The target is VapC, a bacterial endonuclease that cleaves the initiator tRNA, tRNA(fMet). The site considered here is a largely helical surface with adjoining loops, rich in basic side chains, and the binder is a nanobody of 112 residues. All structures and all effects on binding described here are computed rather than measured.

Target sequence: MKYLLDTDHISCIQRRSRQDFQRLKSRMARYSSQDFALSIISFHEQTLGAHTFINRAKNNAEILKGYTLLREILQDFSKFPVLAFDEKALMIFERLQKKKVRIGTMDLKIASIALSRDLVLLTRNDQDFIKVPDLKMEDWISEV

Starting nanobody: EVQLVESGGGLVQAGGSLRLSCVASGINIRNHEIAWYRQPPGNERDWVATIYKDSISYADSVKGRFTVSRDNAKNTLYLQMNSLEPEDTATYYCWDMDGWIWGQGTLVTVSS

Structure prediction before any mutation:
Amino acid sequence: MKYLLDTDHISCIQRRSRQDFQRLKSRMARYSSQDFALSIISFHEQTLGAHTFINRAKNNAEILKGYTLLREILQDFSKFPVLAFDEKALMIFERLQKKKVRIGTMDLKIASIALSRDLVLLTRNDQDFIKVPDLKMEDWISEV
Amino acid sequence: EVQLVESGGGLVQAGGSLRLSCVASGINIRNHEIAWYRQPPGNERDWVATIYKDSISYADSVKGRFTVSRDNAKNTLYLQMNSLEPEDTATYYCWDMDGWIWGQGTLVTVSS
């Protein structure tokens, strides 16, 4: 296990039909499926998005789309190992908060999981994650 | 158990044509994202083409020369390769991304 996918890389896989997905998939094809993991925090983020969509739905078609999205999130996250936000990640998260690392709370939790397991974070959000000390990161969507 | 078996490789002269097959078992290929990859001698695997349901995409290097098709009744994916060039020499693989399953490959050699 080498890589933790941030929510943006997971979303790229879910869309499947875009050019950036083909680039990401081609690079992933060089590895075993066991080399990749997802976090419970990204599951949390996507389910919040689906919940918000359902709550704002204005017609029956949007209601159906919202629950379809929620079901697809569950199915997609079943394809890879999903890492917990455990005590080791929590200790790192608290340490980073005490150092006043100023990024979004969910992003800091994702970074803490990656650090706790010595994983490379796959993300497009280098502007925020560069602020996390010792975090290894790569962007497989934008890089050639 | 999921299996992918490629066939149809061989020796062909530059400018020639060849048709590769990928026979799947244990899955319905219409419901899976299946891709063709190729590995030139001494190089890494390169993406060639992908099919998912009704959507097909090609690498720029093969666009207009290679065509993917599918026979759902035979659970078979095809790669029609036209206007072959020596740089197309490679072992060709099909890959089921959803199952993370590779075929054993079929060798294509294009002589000048």

Residues are numbered sequentially along each chain, not by an antibody scheme. In the starting model, the nanobody's Glu33, in CDR1, forms salt bridges with target Arg16 and Lys25. In CDR2, Thr50 hydrogen-bonds to target Gln22 and Lys25, and Tyr52 lies against target Arg16. In CDR3, Met97 meets target Ile13, Phe21 and Lys25, Asp98 pairs with target Arg16 and Lys79, and Trp100 rests among target Met28, Ser32, Ser33, Phe36 and Phe80. Each variant is made by substitution in the best nanobody so far, the incumbent, and compared with it.

The first variant combines Ala35Leu, Thr50Ser, Tyr52Glu and Asp98Thr, and is predicted to bind worse. It has no reliable placement on the target, so its new contacts are unknown. Threonine cannot reproduce the salt bridges of Asp98, and glutamate lacks the ring that Tyr52 sets against target Arg16, but neither can be singled out.

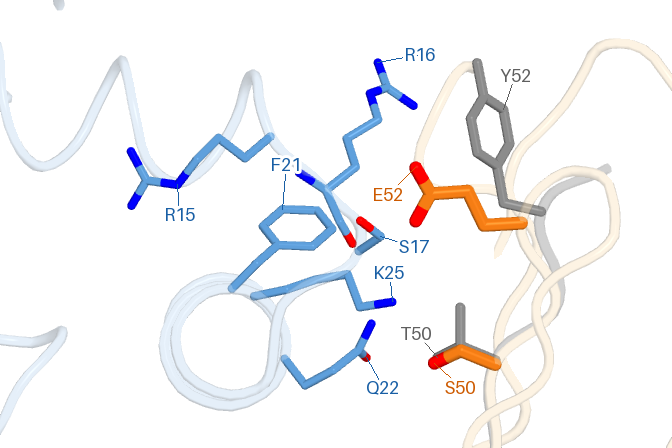
Thr50Ser and Tyr52Glu, laid onto the earlier pose near target Arg16, Gln22 and Lys25, with old side chains gray, new ones orange and target residues blue. In every panel, a dashed line is a polar contact in that particular model; the text follows the consensus of the predictions, so the two can differ.

With Thr50Ser, Met97Gln and Asp98Asn, the modelled interaction gets weaker. The binding geometry is again uncertain. Asparagine keeps the shape of aspartate without the charge that suits target Arg16 and Lys79, while glutamine brings a polar amide to a position beside target Ile13 and Phe21.

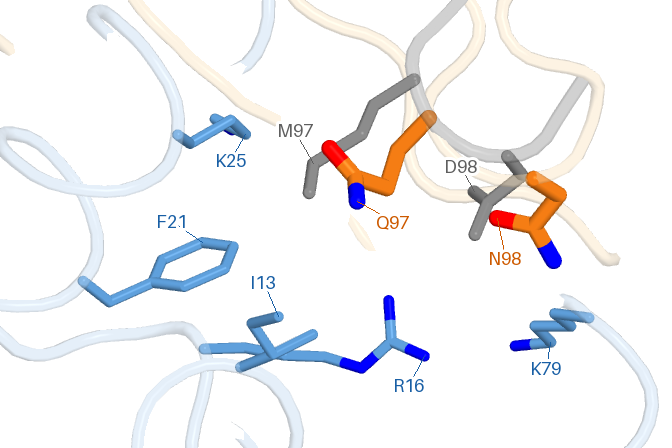
Met97Gln and Asp98Asn with target Ile13, Arg16, Phe21, Lys25 and Lys79.

Thr50Ser, Tyr52Asp and Trp100His together are expected to hurt. No dependable pose emerges. The incumbent's Trp100 covers a broad, partly hydrophobic patch and hydrogen-bonds to the backbone of target Tyr31. The smaller histidine would probably cover less, and the ring at position 52 disappears at the same time.

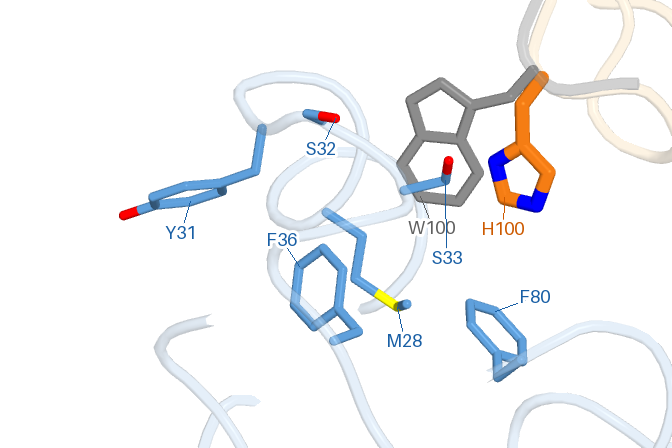
Trp100His, laid onto the earlier pose, with target Met28, Tyr31, Phe36 and Phe80.

A variant carrying Glu33Gln, Tyr52Asp and Asp98Gln is inferior by the score, and its position on the target is unresolved. It neutralizes the carboxylates that pair with target Arg16, Lys25 and Lys79. The acid introduced at position 52 does not appear to compensate, which suggests that the placement of a charge matters.

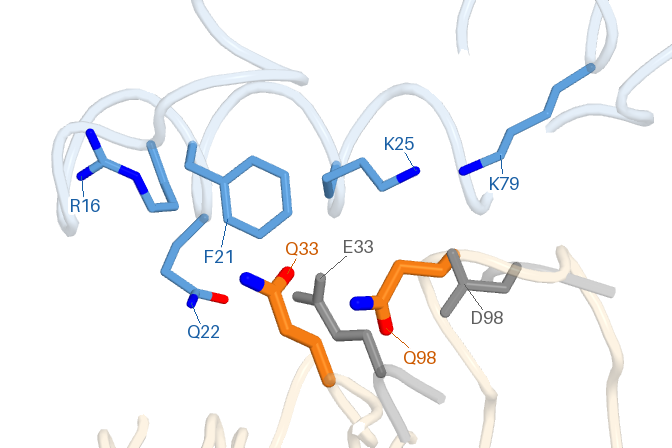
Glu33Gln and Asp98Gln with target Arg16, Lys25 and Lys79.

The combination of Thr50Leu, Tyr52Thr and Asp98Gln is expected to reduce affinity. Although the model gives no trustworthy new contacts, every substitution removes a group that was in use: the hydroxyl facing target Gln22 and Lys25, the ring beside target Arg16, and the acid serving target Arg16 and Lys79.

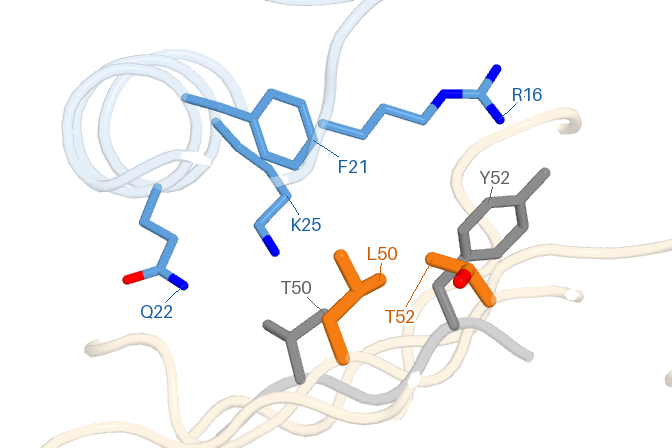
Thr50Leu and Tyr52Thr with target Arg16, Phe21, Gln22 and Lys25.

Glu33Leu, Thr50Val and Ser57Asp give a weaker modelled interaction, with no settled pose. Leucine and valine can make neither salt bridges nor side-chain hydrogen bonds, so target Lys25 could be left short of polar partners. The effect at position 57, which only grazed target Gln22, cannot be separated out.

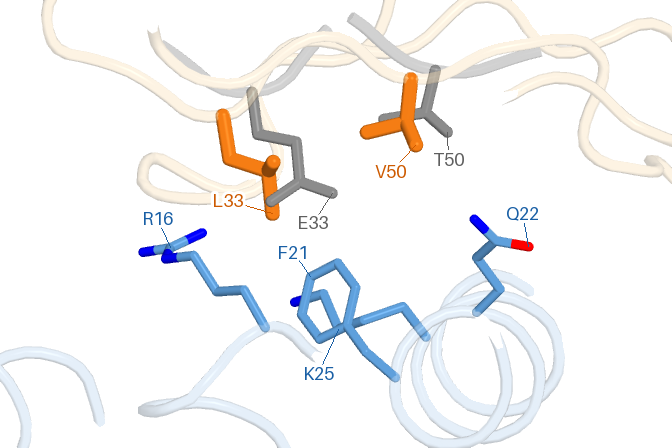
Glu33Leu and Thr50Val with target Arg16, Phe21, Gln22 and Lys25.

The variant with Ala35Gln, Met97Gln and Trp100Glu is predicted to bind worse, and cannot be placed with confidence. It enlarges a CDR1 residue at the edge of target Lys25 and makes two nonpolar CDR3 residues polar. Even on a basic surface, glutamate seems a poor match for target Met28, Phe36 and Phe80.

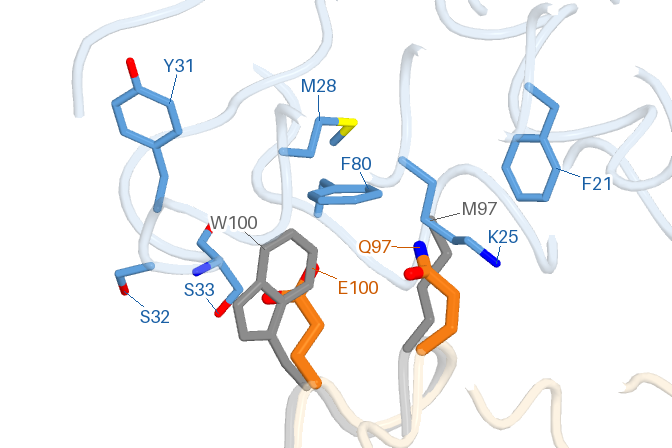
Trp100Glu and Met97Gln, laid onto the earlier pose, with target Phe21, Lys25, Met28 and Phe80.

Thr50Ser alone is far superior by the score, and this variant becomes the incumbent. Serine keeps the hydrogen bond to target Lys25 and gives up the one to target Gln22, while the framework's Tyr37 gains a hydrogen bond to target Ser26. Removing a methyl group may let the surfaces settle differently, though these contacts hardly explain so large a gain. The earlier variants containing Ser50 probably suffered from their other substitutions.

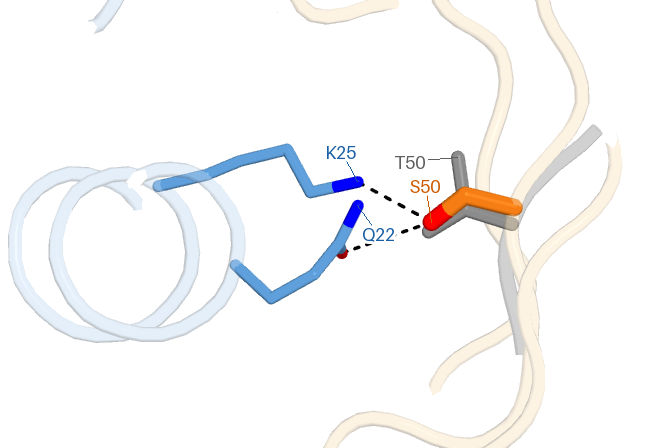
Thr50Ser with target Gln22 and Lys25.

Ser55Leu, Ser57Gly and Asp98Ser are expected to reduce affinity greatly. No credible pose is found. The two CDR2 serines had only brushed target Ser17 and Gln22, whereas Asp98 paired with target Arg16 and Lys79. Its lost charge is a plausible cause, but glycine could also loosen CDR2.

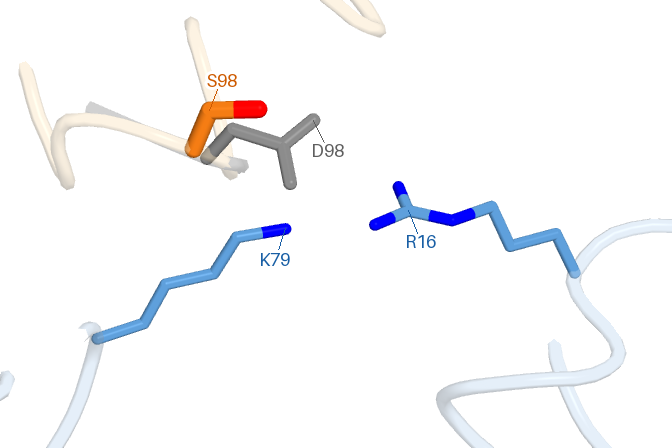
Asp98Ser with target Arg16 and Lys79.

When Glu33Asp, Ala35Pro and Tyr52Asn are introduced, the modelled interaction gets weaker. The shorter Asp33 still pairs with target Lys25 but no longer reaches target Arg16 or Phe21, and Asn52 also leaves that arginine. Pro35 presses against target Lys25, while the hydrogen bonds from the nanobody's Tyr37 and Ser50 are lost. Keeping a negative charge may not suffice if its reach is shortened.

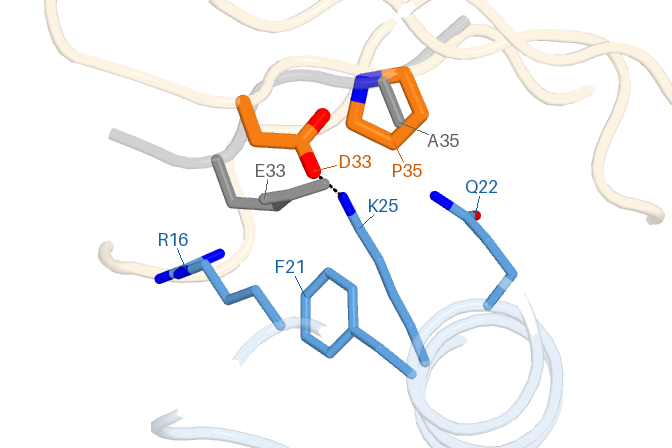
Glu33Asp and Ala35Pro with target Arg16, Phe21, Gln22 and Lys25.

Ser50Thr, Ile56Thr and Met97Glu yield a variant that is predicted to bind far better and takes over as the incumbent. The restored Thr50 now lies against target Ser17 instead of bonding to target Lys25, and Thr56 just reaches the same serine. Glu97 only skims target Ile13 and Lys25, giving up the close fit of methionine.

Elsewhere, the nanobody's Glu33 trades nonpolar contact with target Phe21 and Lys25 for closer contact with target Arg16 and a hydrogen bond to the backbone of target Ser17. The framework's Trp47 gains target Gln19, and Trp95 in CDR3 leaves target Lys25. The interface thus leans toward the target loop spanning Arg16 to Gln19. Added negative charge may suit this surface, but the gain belongs to the substitutions jointly.

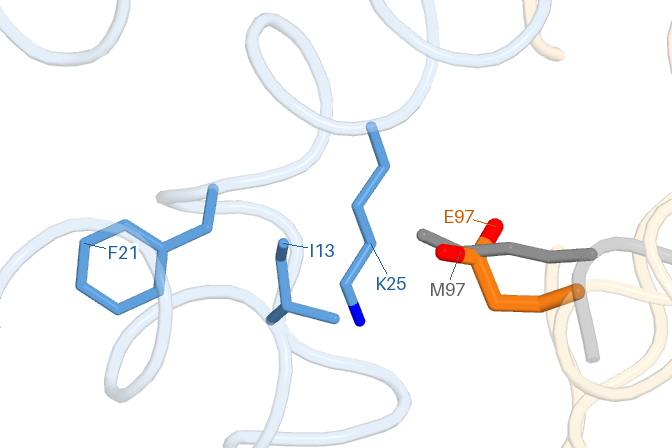
Met97Glu with target Ile13, Phe21 and Lys25.

The set Arg30Glu, Ile34Met, Ser57Thr and Gly99Lys is expected to enhance affinity, and all four are carried forward. Only position 57 touches the target steadily. There, serine had bonded to the backbone of target Ser17 and contacted target Gln19, whereas threonine rests against that serine. The nanobody's Ser55 gains a hydrogen bond to target Ser17, and Trp100 loses contact with target Ser32. The substitutions in CDR1 and CDR3 could act through loop shape or charge distribution, but the contacts do not establish this.

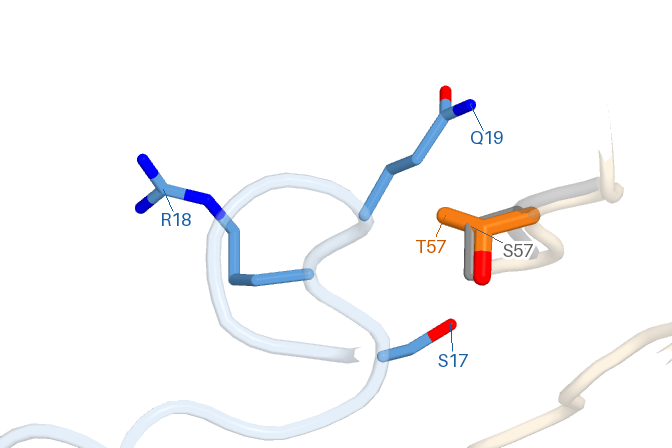
Ser57Thr with target Ser17, Arg18 and Gln19.

Tyr52Trp, Ser55Tyr and Thr56Pro make a variant that is far inferior by the score. Trp52 still lies against target Arg16, but Tyr55 and Pro56 lose touch with the target, and the hydrogen bonds between position 55 and target Ser17 vanish. The nanobody's Glu33 and Thr50 also release that serine, and Tyr37 loses a bond to target Gln22, although Trp100 regains target Ser32. Bulk and backbone restraint in CDR2 probably spoil its fit to the target loop.

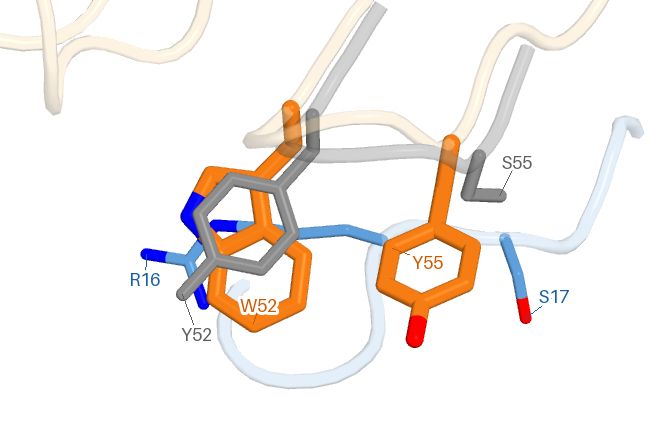
Tyr52Trp and Ser55Tyr with target Arg16 and Ser17.

Ile51Ala on its own is expected to hurt greatly. Isoleucine made only marginal contact with target Ser17, and alanine makes none that persists. Yet the nanobody's Glu33 loses its close fit to target Arg16 and its bond to the target Ser17 backbone, and Tyr37 loses its bond to target Gln22. A new salt bridge from Glu97 to target Lys25, and Trp100's return to target Ser32, do not compensate. This isoleucine typically points into a nanobody's core, so it probably supports the residues that do the binding.

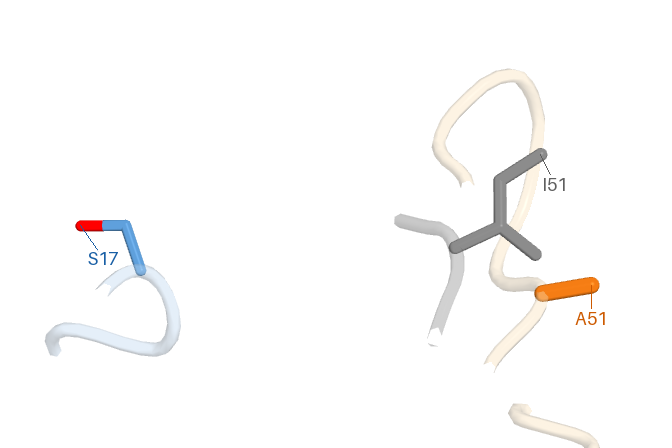
Ile51Ala with target Ser17.

The single substitution Tyr52Lys is predicted to bind far worse, and leaves the pose undetermined. Tyrosine offers target Arg16 a flat aromatic face, while lysine offers a flexible chain of like charge. Repulsion may contribute, but variants with acidic or small neutral residues here also ranked lower, albeit alongside other changes. Loss of the ring is therefore a likely part of the explanation.

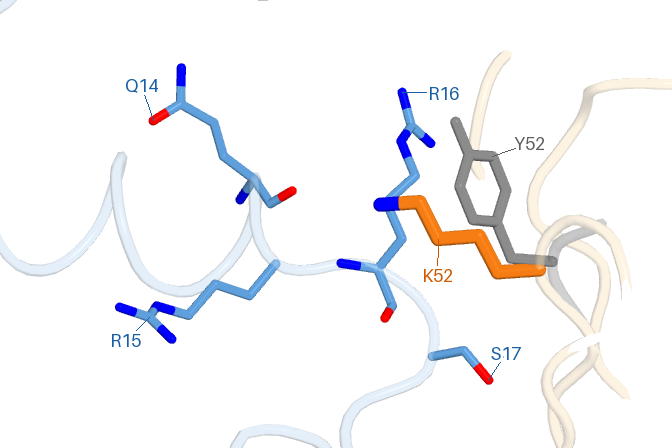
Tyr52Lys, laid onto the earlier pose, with target Arg15, Arg16 and Ser17.

With Glu97Arg, the modelled interaction gets much weaker and no reliable complex is obtained. In the present incumbent, Glu97 holds target Lys79 through a salt bridge and a backbone hydrogen bond. Arginine reverses the charge in a basic neighbourhood, probably turning attraction into repulsion. Neutral methionine was compatible with a defined pose in earlier designs.

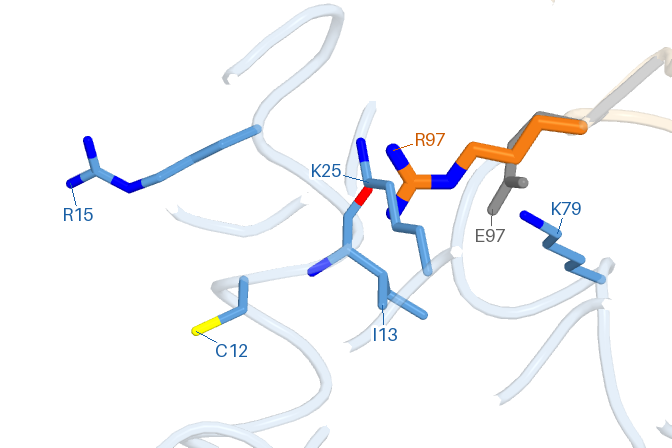
Glu97Arg, laid onto the earlier pose, with target Ile13, Arg15, Lys25 and Lys79.

Thr56Ala, Thr57Trp and Trp95Leu are expected to reduce affinity. The nanobody shifts on the target: Trp57 meets target Arg16 instead of Ser17, Ala56 makes no lasting contact, and Leu95 no longer reaches target Ala29. The nanobody's Glu33 gains a salt bridge to target Lys79 but loses target Lys25 and the Ser17 backbone. Its Tyr37 exchanges target Gln22 for Ala29, and its Glu44 lies against target Arg30. The altered side-chain sizes seem to favor a different, poorer fit.

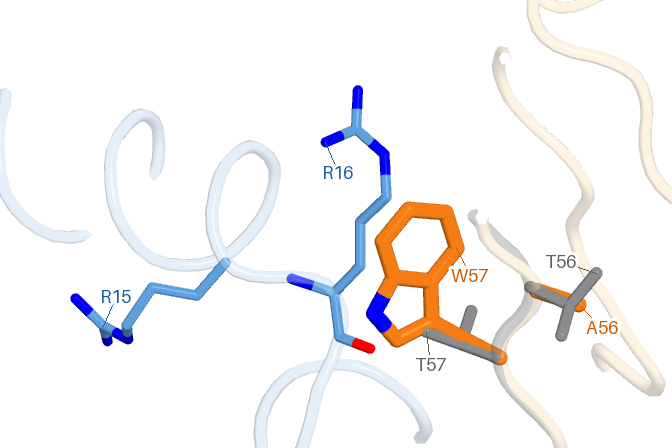
Thr57Trp and Thr56Ala with target Arg15 and Arg16, the old binder laid onto the new pose.

The best design overall is thus the incumbent carrying Arg30Glu, Ile34Met, Ile56Thr, Ser57Thr, Met97Glu and Gly99Lys, with position 50 back at threonine. It is predicted to bind far better than the starting nanobody, and its interface is modelled with confidence.

Final nanobody: EVQLVESGGGLVQAGGSLRLSCVASGINIENHEMAWYRQPPGNERDWVATIYKDSTTYADSVKGRFTVSRDNAKNTLYLQMNSLEPEDTATYYCWDEDKWIWGQGTLVTVSS

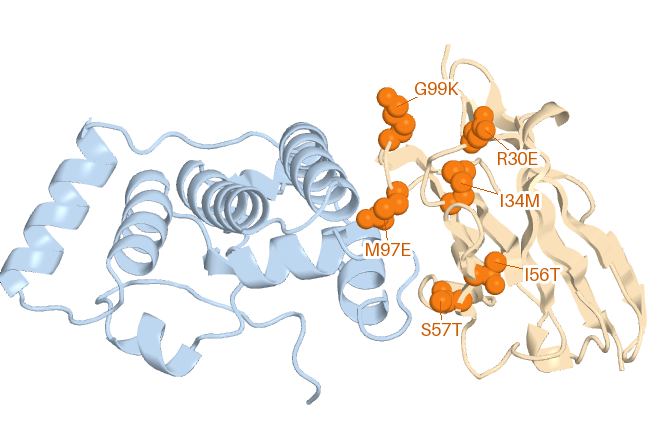
The final complex, with the target pale blue, the binder pale orange and side chains that differ from the start as orange spheres.

For this target, the predictions favor well-placed acids on the binder: Glu33 spanning target Arg16 and Lys25, Glu97 at target Lys79, and Asp98 at target Arg16. They favor Tyr52 against that same arginine, and small hydroxyl-bearing residues at binder positions 50, 55 and 57 around target Ser17, with Ile51 as their likely support. Large aromatic side chains carry much of the rest, with Trp100 on target Met28, Phe36 and Phe80, Trp95 and Trp102 on target Ala29, Tyr37 bonding to target Gln22 and Ser26, and Trp47 meeting target Gln19 and Gln22. The binder's Tyr58 backbone, Asp60 and Lys63 add hydrogen bonds to target Gln19.

The clearest things to avoid, each tested alone, are lysine at binder position 52, arginine at 97 and truncation of Ile51. The predictions also disfavor neutralizing Glu33 or Asp98, shortening Glu33, shrinking Trp95 or Trp100, and putting bulky residues at 55 or 57, although that evidence comes only from combined substitutions.